The target is an SgcJ/EcaC family oxidoreductase from Nocardia terpenica.

Target sequence: MTSSTRSSALSAEEAVRDVLDRAMTAWANNDPDGFTACYADEVSVVLTGGAYHRTKSQVHDYMASGFAGPMKGSKGIDRPESIRILGDDAAIVISLSGFQLPDESTVPEGRLRRATWVLVKQRGEWKITSYHNCPLN

Starting minibinder sequence: SKYNERPSNFFGYGFTLIEAESAEDIKAYAEEHGLTYKRVKELPDPEADDDDEDARVYYFYFVDEKDRLYIFELRR

Co-folded model of the target and the binder:
């Protein structure tokens, strides 16, 4: 492994973490525009109950609806457990994740899930292209 | 009054959603299932007619002993 190759992998991992951090910051601001700015135009966001969002716009409208209703004031919490960079332009992140209501200081243990984020690098920028999670219990 | 309850989620994080017809029904459900009250939130009702500025939807948030989330929706 050359110094240049190791440096590039660390830079990609940092960029991927930054994308997820920006998405969670946008959720905390209940900002669907900021949240979906982190996404590619075409996605595969698969959620409990069979929902399958295929575009950035579908994810945007989904988040906007939640923030206009029962999820107003919530914030998303995402703690990456592993980040795997695949070649030059793809990444898989496994996270412990959940959300907090305004009166909570942590995600309760019974509401944690494990999530998979898939990201791609497009035109020099990392973007989320797929998401899924499952319960820990 | 009846409960219309269903499993639901937001961004894959599960909770139980219950459409309730009254605060009395919410209290009865919560007592029956051992739920602990967390908060209530009042928002303008997006399903109301444009000229009904007083229409509201209330969300009541409860948790059970395993911290599973129950949200009651009450329209007024």
């Amino acid at each position: 492994m050359t110094s240049s190759t190791r440096s590039s992998a660390l830079s990609a991992e940092e960029a991927v973490r930054d994308v997820l951090d920006r998405a969670m910051t946008a959720w905390a601001n209940n900002d669907p525009d900021g949240f979906t700015a982190c996404y590619a135009d075409e996605v595969s966001v698969v959620l409990t109950g069979g929902a399958y969002h295929r575009t950035k716009s579908q994810v945007h409208d989904y988040m906007a609806s939640g923030f206009a209703g029962p999820m107003k004031g919530s914030k998303g919490i995402d703690r990456p457990e592993s980040i795997r960079i695949l070649g030059d332009d793809a990444a898989i992140v496994i996270s412990l994740s959940g959300f907090q209501l305004p009166d909570e200081s942590t995600v309760p243990e019974g509401r944690l899930r494990r999530a998979t984020w898939v990201l791609v690098k497009q035109r020099g920028e990392w973007k989320i292209t797929s998401y899924h999670n499952c319960p820990l219990n | 009054s009846k409960y219309n309850e269903r499993p639901s989620n937001f961004f894959g994080y599960g909770f139980t959603l219950i459409e309730a017809e009254s605060a009395e029904d919410i209290k009865a459900y919560a007592e029956e299932h051992g739920l602990t009250y967390k908060r209530v939130k009042e928002l303008p009702d997006p399903e109301a007619d444009d000229d009904d500025e007083d229409a509201r939807v209330y969300y009541f948030y409860f948790v059970d002993e395993k911290d599973r989330l129950y949200i009651f929706e009450l329209r007024r």

All structures and outcomes described here are computed predictions, and none has been tested experimentally.

The first variant carries Leu69Phe, in the binder's fifth strand, where leucine rests against the target's Phe99 and Leu101. Predicted affinity decreases. Phenylalanine keeps both partners and also reaches target Arg111, so lost contacts do not explain the result; the rigid ring may simply fit less comfortably. The starting design remains the running best.

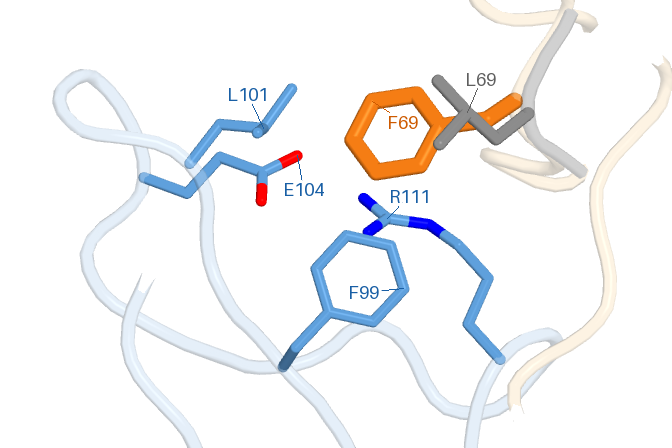
Leu69Phe beside target Phe99, Leu101, Glu104 and Arg111, with the old side chain in gray, the new one in orange and target residues in blue. Throughout, dashed lines are the polar contacts of just the one model drawn; only those that persist from model to model count as bonds in the text.

Tyr13His changes the second strand. The tyrosine lies against target Trp27, Ser97, Gly98, Phe99 and Arg113, and hydrogen-bonds to Ser97 and Tyr131. The modelled interaction gets stronger, and this variant becomes the running best. Histidine gives up the hydrogen bonds and Trp27 but keeps the other contacts, while binder Phe11 gains one with target Val45. A smaller ring may let the neighboring loop settle better.

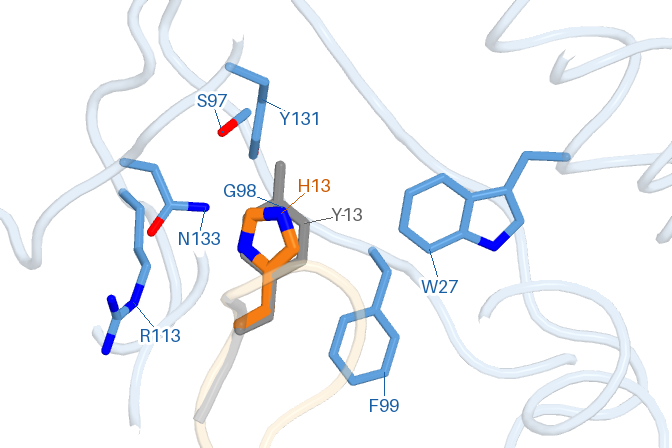
Tyr13His with target Trp27, Ser97, Gly98, Phe99, Arg113 and Tyr131.

In that loop, Phe11Ala replaces a ring surrounded by target Trp27, Phe35, Val45, Leu47, Tyr62, Met63, Trp117 and Tyr131, at a residue whose backbone hydrogen-bonds to Tyr62 and Asn133. Predicted affinity falls, so Phe11 stays. Alanine touches only Trp27, and its backbone bonds to Tyr131 instead. A methyl group probably leaves most of this hydrophobic pocket empty.

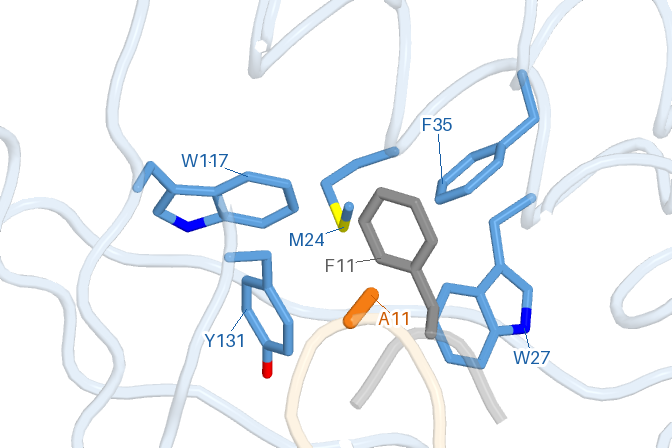
Phe11Ala, with the old binder laid onto the new pose, among target Met24, Trp27, Phe35, Trp117 and Tyr131.

Phe10Tyr adds a hydroxyl to a first-strand ring that nestles among target Trp27, Tyr62, Met63, Gly66, Phe67 and Met71. The modelled interaction weakens, and the mutation is dropped. Tyrosine retains only Tyr62, Gly66 and Met71, and binder Phe11 and His13 also lose some contacts. The hydroxyl is likely hard to accommodate in this largely nonpolar pocket, displacing the ring and its neighbors.

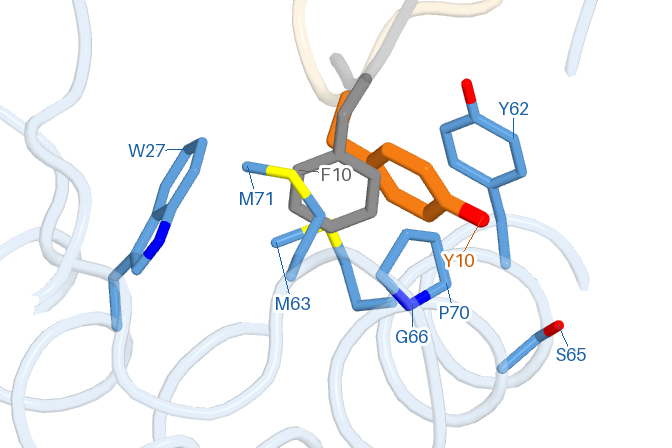
Phe10Tyr with target Trp27, Tyr62, Met63, Gly66 and Met71.

The next mutation is Lys41Tyr, in the third strand, where lysine hydrogen-bonds to the backbone of target Lys72. Predicted affinity is essentially unchanged, and the running best stands. Tyrosine only grazes Lys72 and Pro102, while binder Arg39 gains a salt bridge to target Asp103. Either the lost hydrogen bond matters little or the new pairing offsets it.

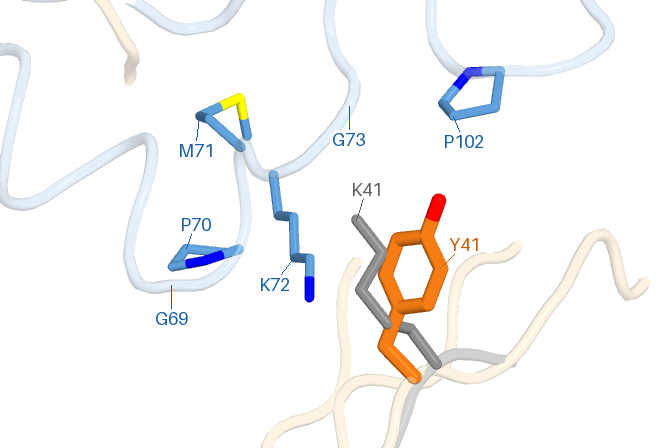
Lys41Tyr near target Gly69, Pro70, Lys72 and Pro102.

Gly14Gln puts a side chain on a second-strand residue that only brushes target Arg113. The modelled interaction holds steady, so glycine is retained. Glutamine meets target Thr48 and hydrogen-bonds to Arg113. These gains may be cancelled by the cost of immobilizing a flexible polar side chain and stripping away its water.

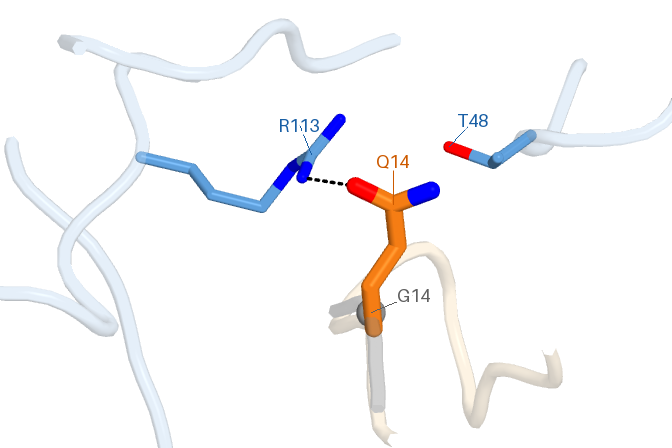
Gly14Gln with target Thr48 and Arg113.

One variant combines Arg39Thr and Glu65Lys. Arg39, in the third strand, leans on target Pro102, whereas Glu65 sits in a loop with no lasting contact with the target. Predicted affinity increases, and both mutations enter the running best. Thr39 lightly touches target Asp103 and Lys65 stays clear of the interface, but binder Lys38 now forms salt bridges to Asp103 and Glu104. Better charge pairing with this acidic loop could contribute, although neither mutation can be credited separately.

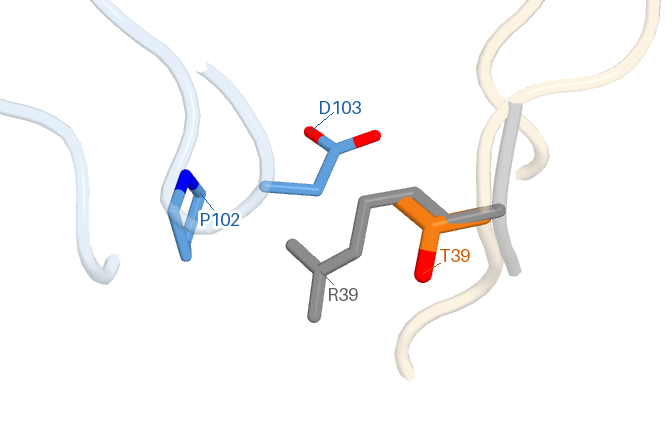
Arg39Thr with target Pro102 and Asp103.

Lys38Leu removes the third-strand charge that pairs with target Asp103 and Glu104 and also lies near the positive Arg111. There is no appreciable change in predicted affinity, and Lys38 is kept. Leucine skims Leu101, Asp103 and Glu104, while binder Thr39 picks up a hydrogen bond to Asp103. The salt bridges therefore seem dispensable, perhaps because the new bond and relief from repulsion by Arg111 compensate.

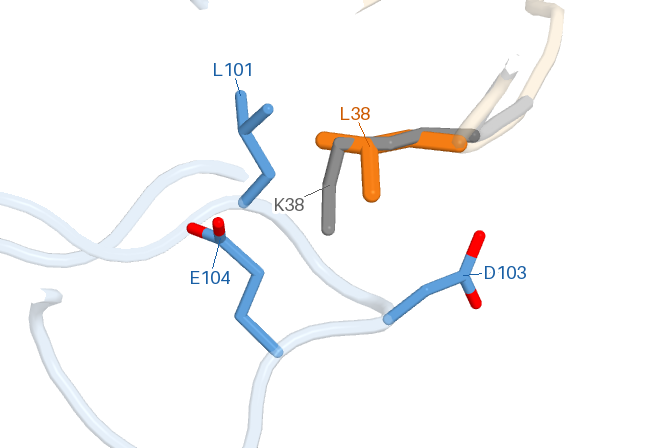
Lys38Leu with target Leu101, Asp103 and Glu104.

Phe10Ile comes together with Leu43Gly. Phe10 occupies the pocket between target Trp27 and the helix bearing Tyr62 to Phe67, while Leu43, in the third strand, covers target Gly69 and Lys72. The modelled interaction gets much weaker, and neither mutation is adopted. Ile10 reaches only Trp27, Met71 and Phe99, Gly43 loses touch with the target, and the backbone of binder Phe11 no longer bonds to target Asn133. Reduced packing at both sites is a plausible cause, but their shares cannot be separated.

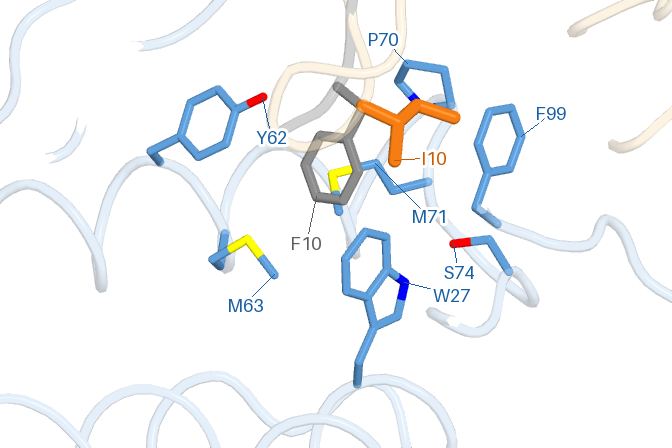
Phe10Ile among target Trp27, Tyr62, Met63, Met71 and Phe99.

Phe10Tyr returns, now in the background containing Thr39 and Lys65, where the phenylalanine has the same partners, including target Trp27, Phe67 and Met71. Predicted affinity decreases again, leaving the running best in place. This time tyrosine makes no consistent contact with the target, and the bond from binder Phe11 to target Asn133 disappears. The two tyrosine models differ in detail, but both suggest that the pocket disfavors the hydroxyl.

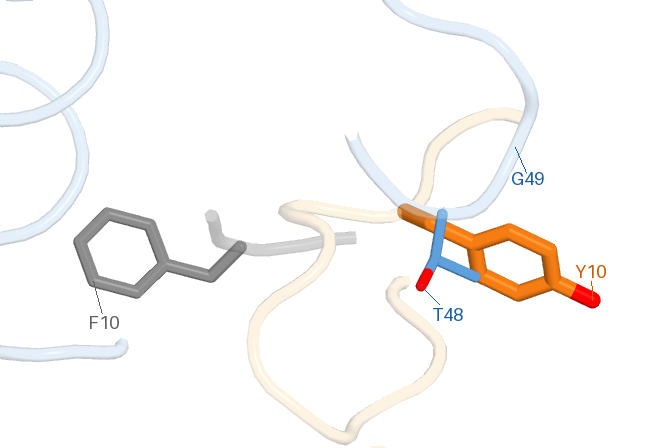
Phe10Tyr, with the old binder laid onto the new pose, near target Thr48 and Gly49.

With Lys41Leu, the binder changes a lysine that lies along target Lys72 and hydrogen-bonds to its backbone. The modelled interaction strengthens, making this the new running best. Leucine has only glancing contact with Gly69 and Lys72, so the contacts offer little explanation. Removing a positive charge beside Lys72 might help, but tyrosine did that too without a gain, so leucine's size or shape presumably matters as well.

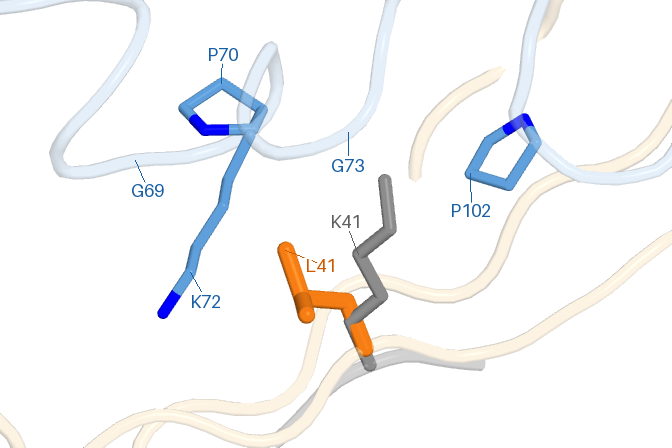
Lys41Leu near target Gly69, Pro70, Lys72 and Pro102.

Phe10Asp substitutes a short acid for the ring enclosed by target Trp27, Tyr62, Met63, Gly66, Phe67 and Met71. The result is lower predicted affinity, and the variant is set aside. Aspartate keeps only Met71, and binder Asn9 and Phe11 lose their original hydrogen bonds to the target. A carboxylate is costly to bury and probably cannot hold this segment in position.

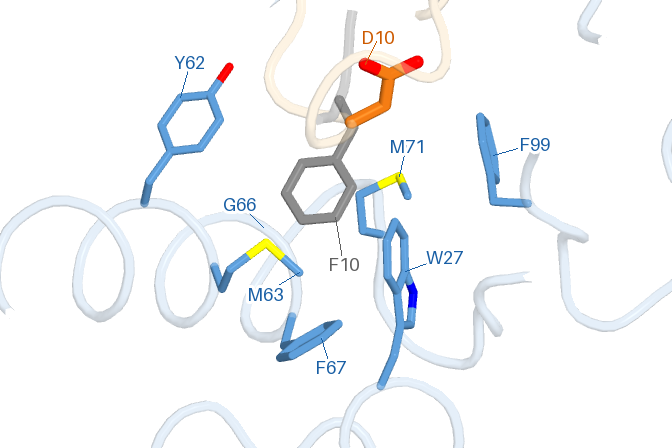
Phe10Asp among target Trp27, Tyr62, Met63, Phe67 and Met71.

Thr39His alters a binder residue in faint contact with target Asp103. Predicted affinity stays about level, so threonine remains. Histidine rests against target Pro102, as the original arginine did, which suggests that this peripheral contact is worth little.

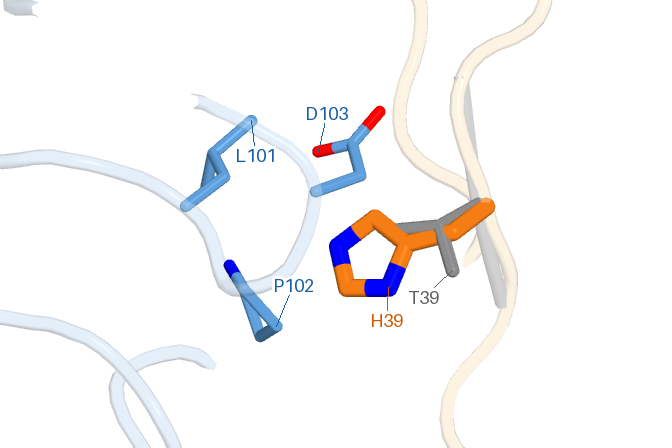
Thr39His with target Leu101, Pro102 and Asp103.

Another variant pairs Phe11Leu with Lys38Arg. Phe11 fills the pocket lined by target Trp27, Phe35, Val45, Trp117 and their neighbors, and Lys38 forms salt bridges to Asp103 and Glu104. The modelled interaction becomes weaker, and both mutations are discarded. Arginine preserves the salt bridges, whereas leucine keeps much of the pocket but no longer reaches Val45 or Trp117. Incomplete filling is the likelier cause, in line with Phe11Ala, though this variant does not isolate it.

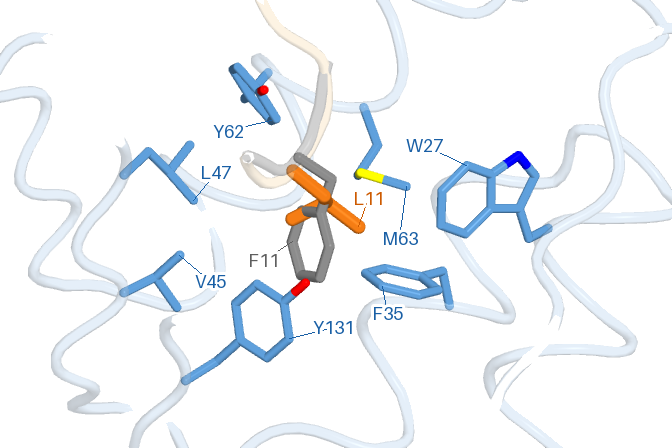
Phe11Leu among target Trp27, Phe35, Val45, Tyr62, Met63 and Tyr131.

Phe10Val and Ile71Val shorten two hydrophobic side chains: the ring spanning target Trp27, Met71 and the Tyr62 helix, and a fifth-strand isoleucine set against target Pro70. Predicted affinity goes down, and the running best is unchanged. The Val10 side chain meets only Trp27 and Met71, although its backbone bonds to Tyr62, and Val71 scarcely reaches Pro70. Binder Asn9 also loses its bond to target Thr48. Looser packing at either site could be responsible.

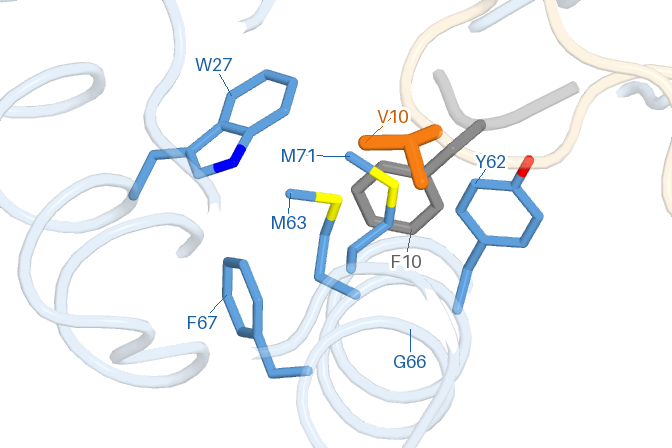
Phe10Val among target Trp27, Tyr62, Met63, Phe67 and Met71.

Phe10Leu, on its own, exchanges the ring that contacts target Trp27, Tyr62, Met63, Gly66, Phe67 and Met71 for a branched aliphatic group. Predicted affinity decreases sharply, so Phe10 is kept. Leucine holds on to Trp27 and Met71 and makes a backbone bond to Tyr62, but Met63, Gly66 and Phe67 fall out of reach and binder Phe11 loses its bond to target Asn133. Hydrophobicity alone appears insufficient, and the pocket seems to need the flat shape of phenylalanine. The contacts do not explain why leucine costs more than aspartate.

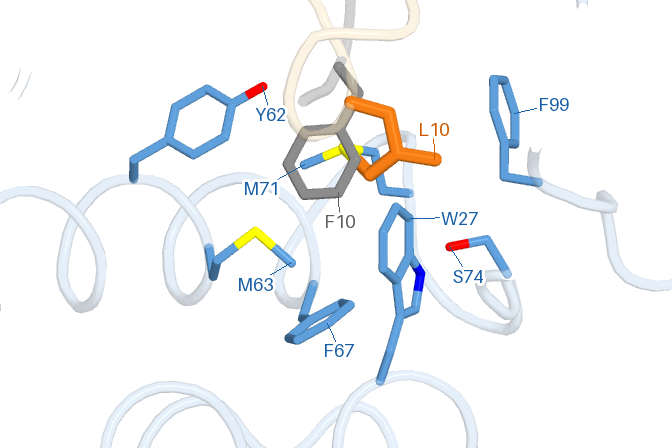
Phe10Leu among target Trp27, Tyr62, Met63, Phe67, Met71 and Phe99.

The best design overall is the Lys41Leu variant, which also carries Tyr13His, Arg39Thr and Glu65Lys. Its predicted affinity is far higher than that of the starting design, and its interface is modelled with confidence.

Final sequence: SKYNERPSNFFGHGFTLIEAESAEDIKAYAEEHGLTYKTVLELPDPEADDDDEDARVYYFYFVDKKDRLYIFELRR

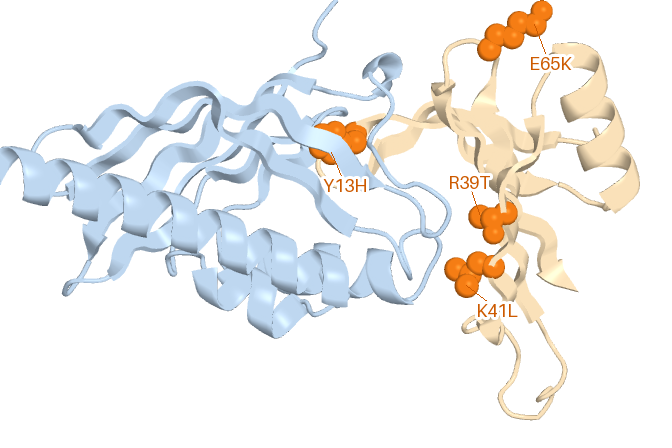
The whole final complex, with the target in pale blue, the binder in pale orange and the side chains that differ from the start as orange spheres.

For this target, the predictions favor two adjacent phenylalanines as the binder's anchor. Phe10 fits between target Trp27, Met71 and the helix from Tyr62 to Phe67, while Phe11 extends to Phe35, Val45, Trp117 and Tyr131. Every variant replacing either one has lower predicted affinity. The substitutions to avoid are smaller, charged or hydroxyl-bearing side chains at position 10, and smaller ones at position 11. Around this anchor, binder Asn9, Phe11 and Gly12 hydrogen-bond to target Thr48, Tyr62, Asn133 and Arg113, and histidine is preferred to the bulkier tyrosine at position 13.

Farther out, binder Leu43, Tyr59, Tyr61 and Ile71 cover the target's loop from Gly69 to Lys72, although their individual contributions are untested. The predictions prefer leucine to lysine or tyrosine at binder position 41, and leucine to phenylalanine at position 69, beside target Phe99. Thr39 and Lys65 are favored as a pair, while positions 14, 38 and 39 tolerate some variation. Extra hydrogen bonds or salt bridges at these edges do not reliably raise predicted affinity, so the priority is to preserve the fit of the two aromatic rings.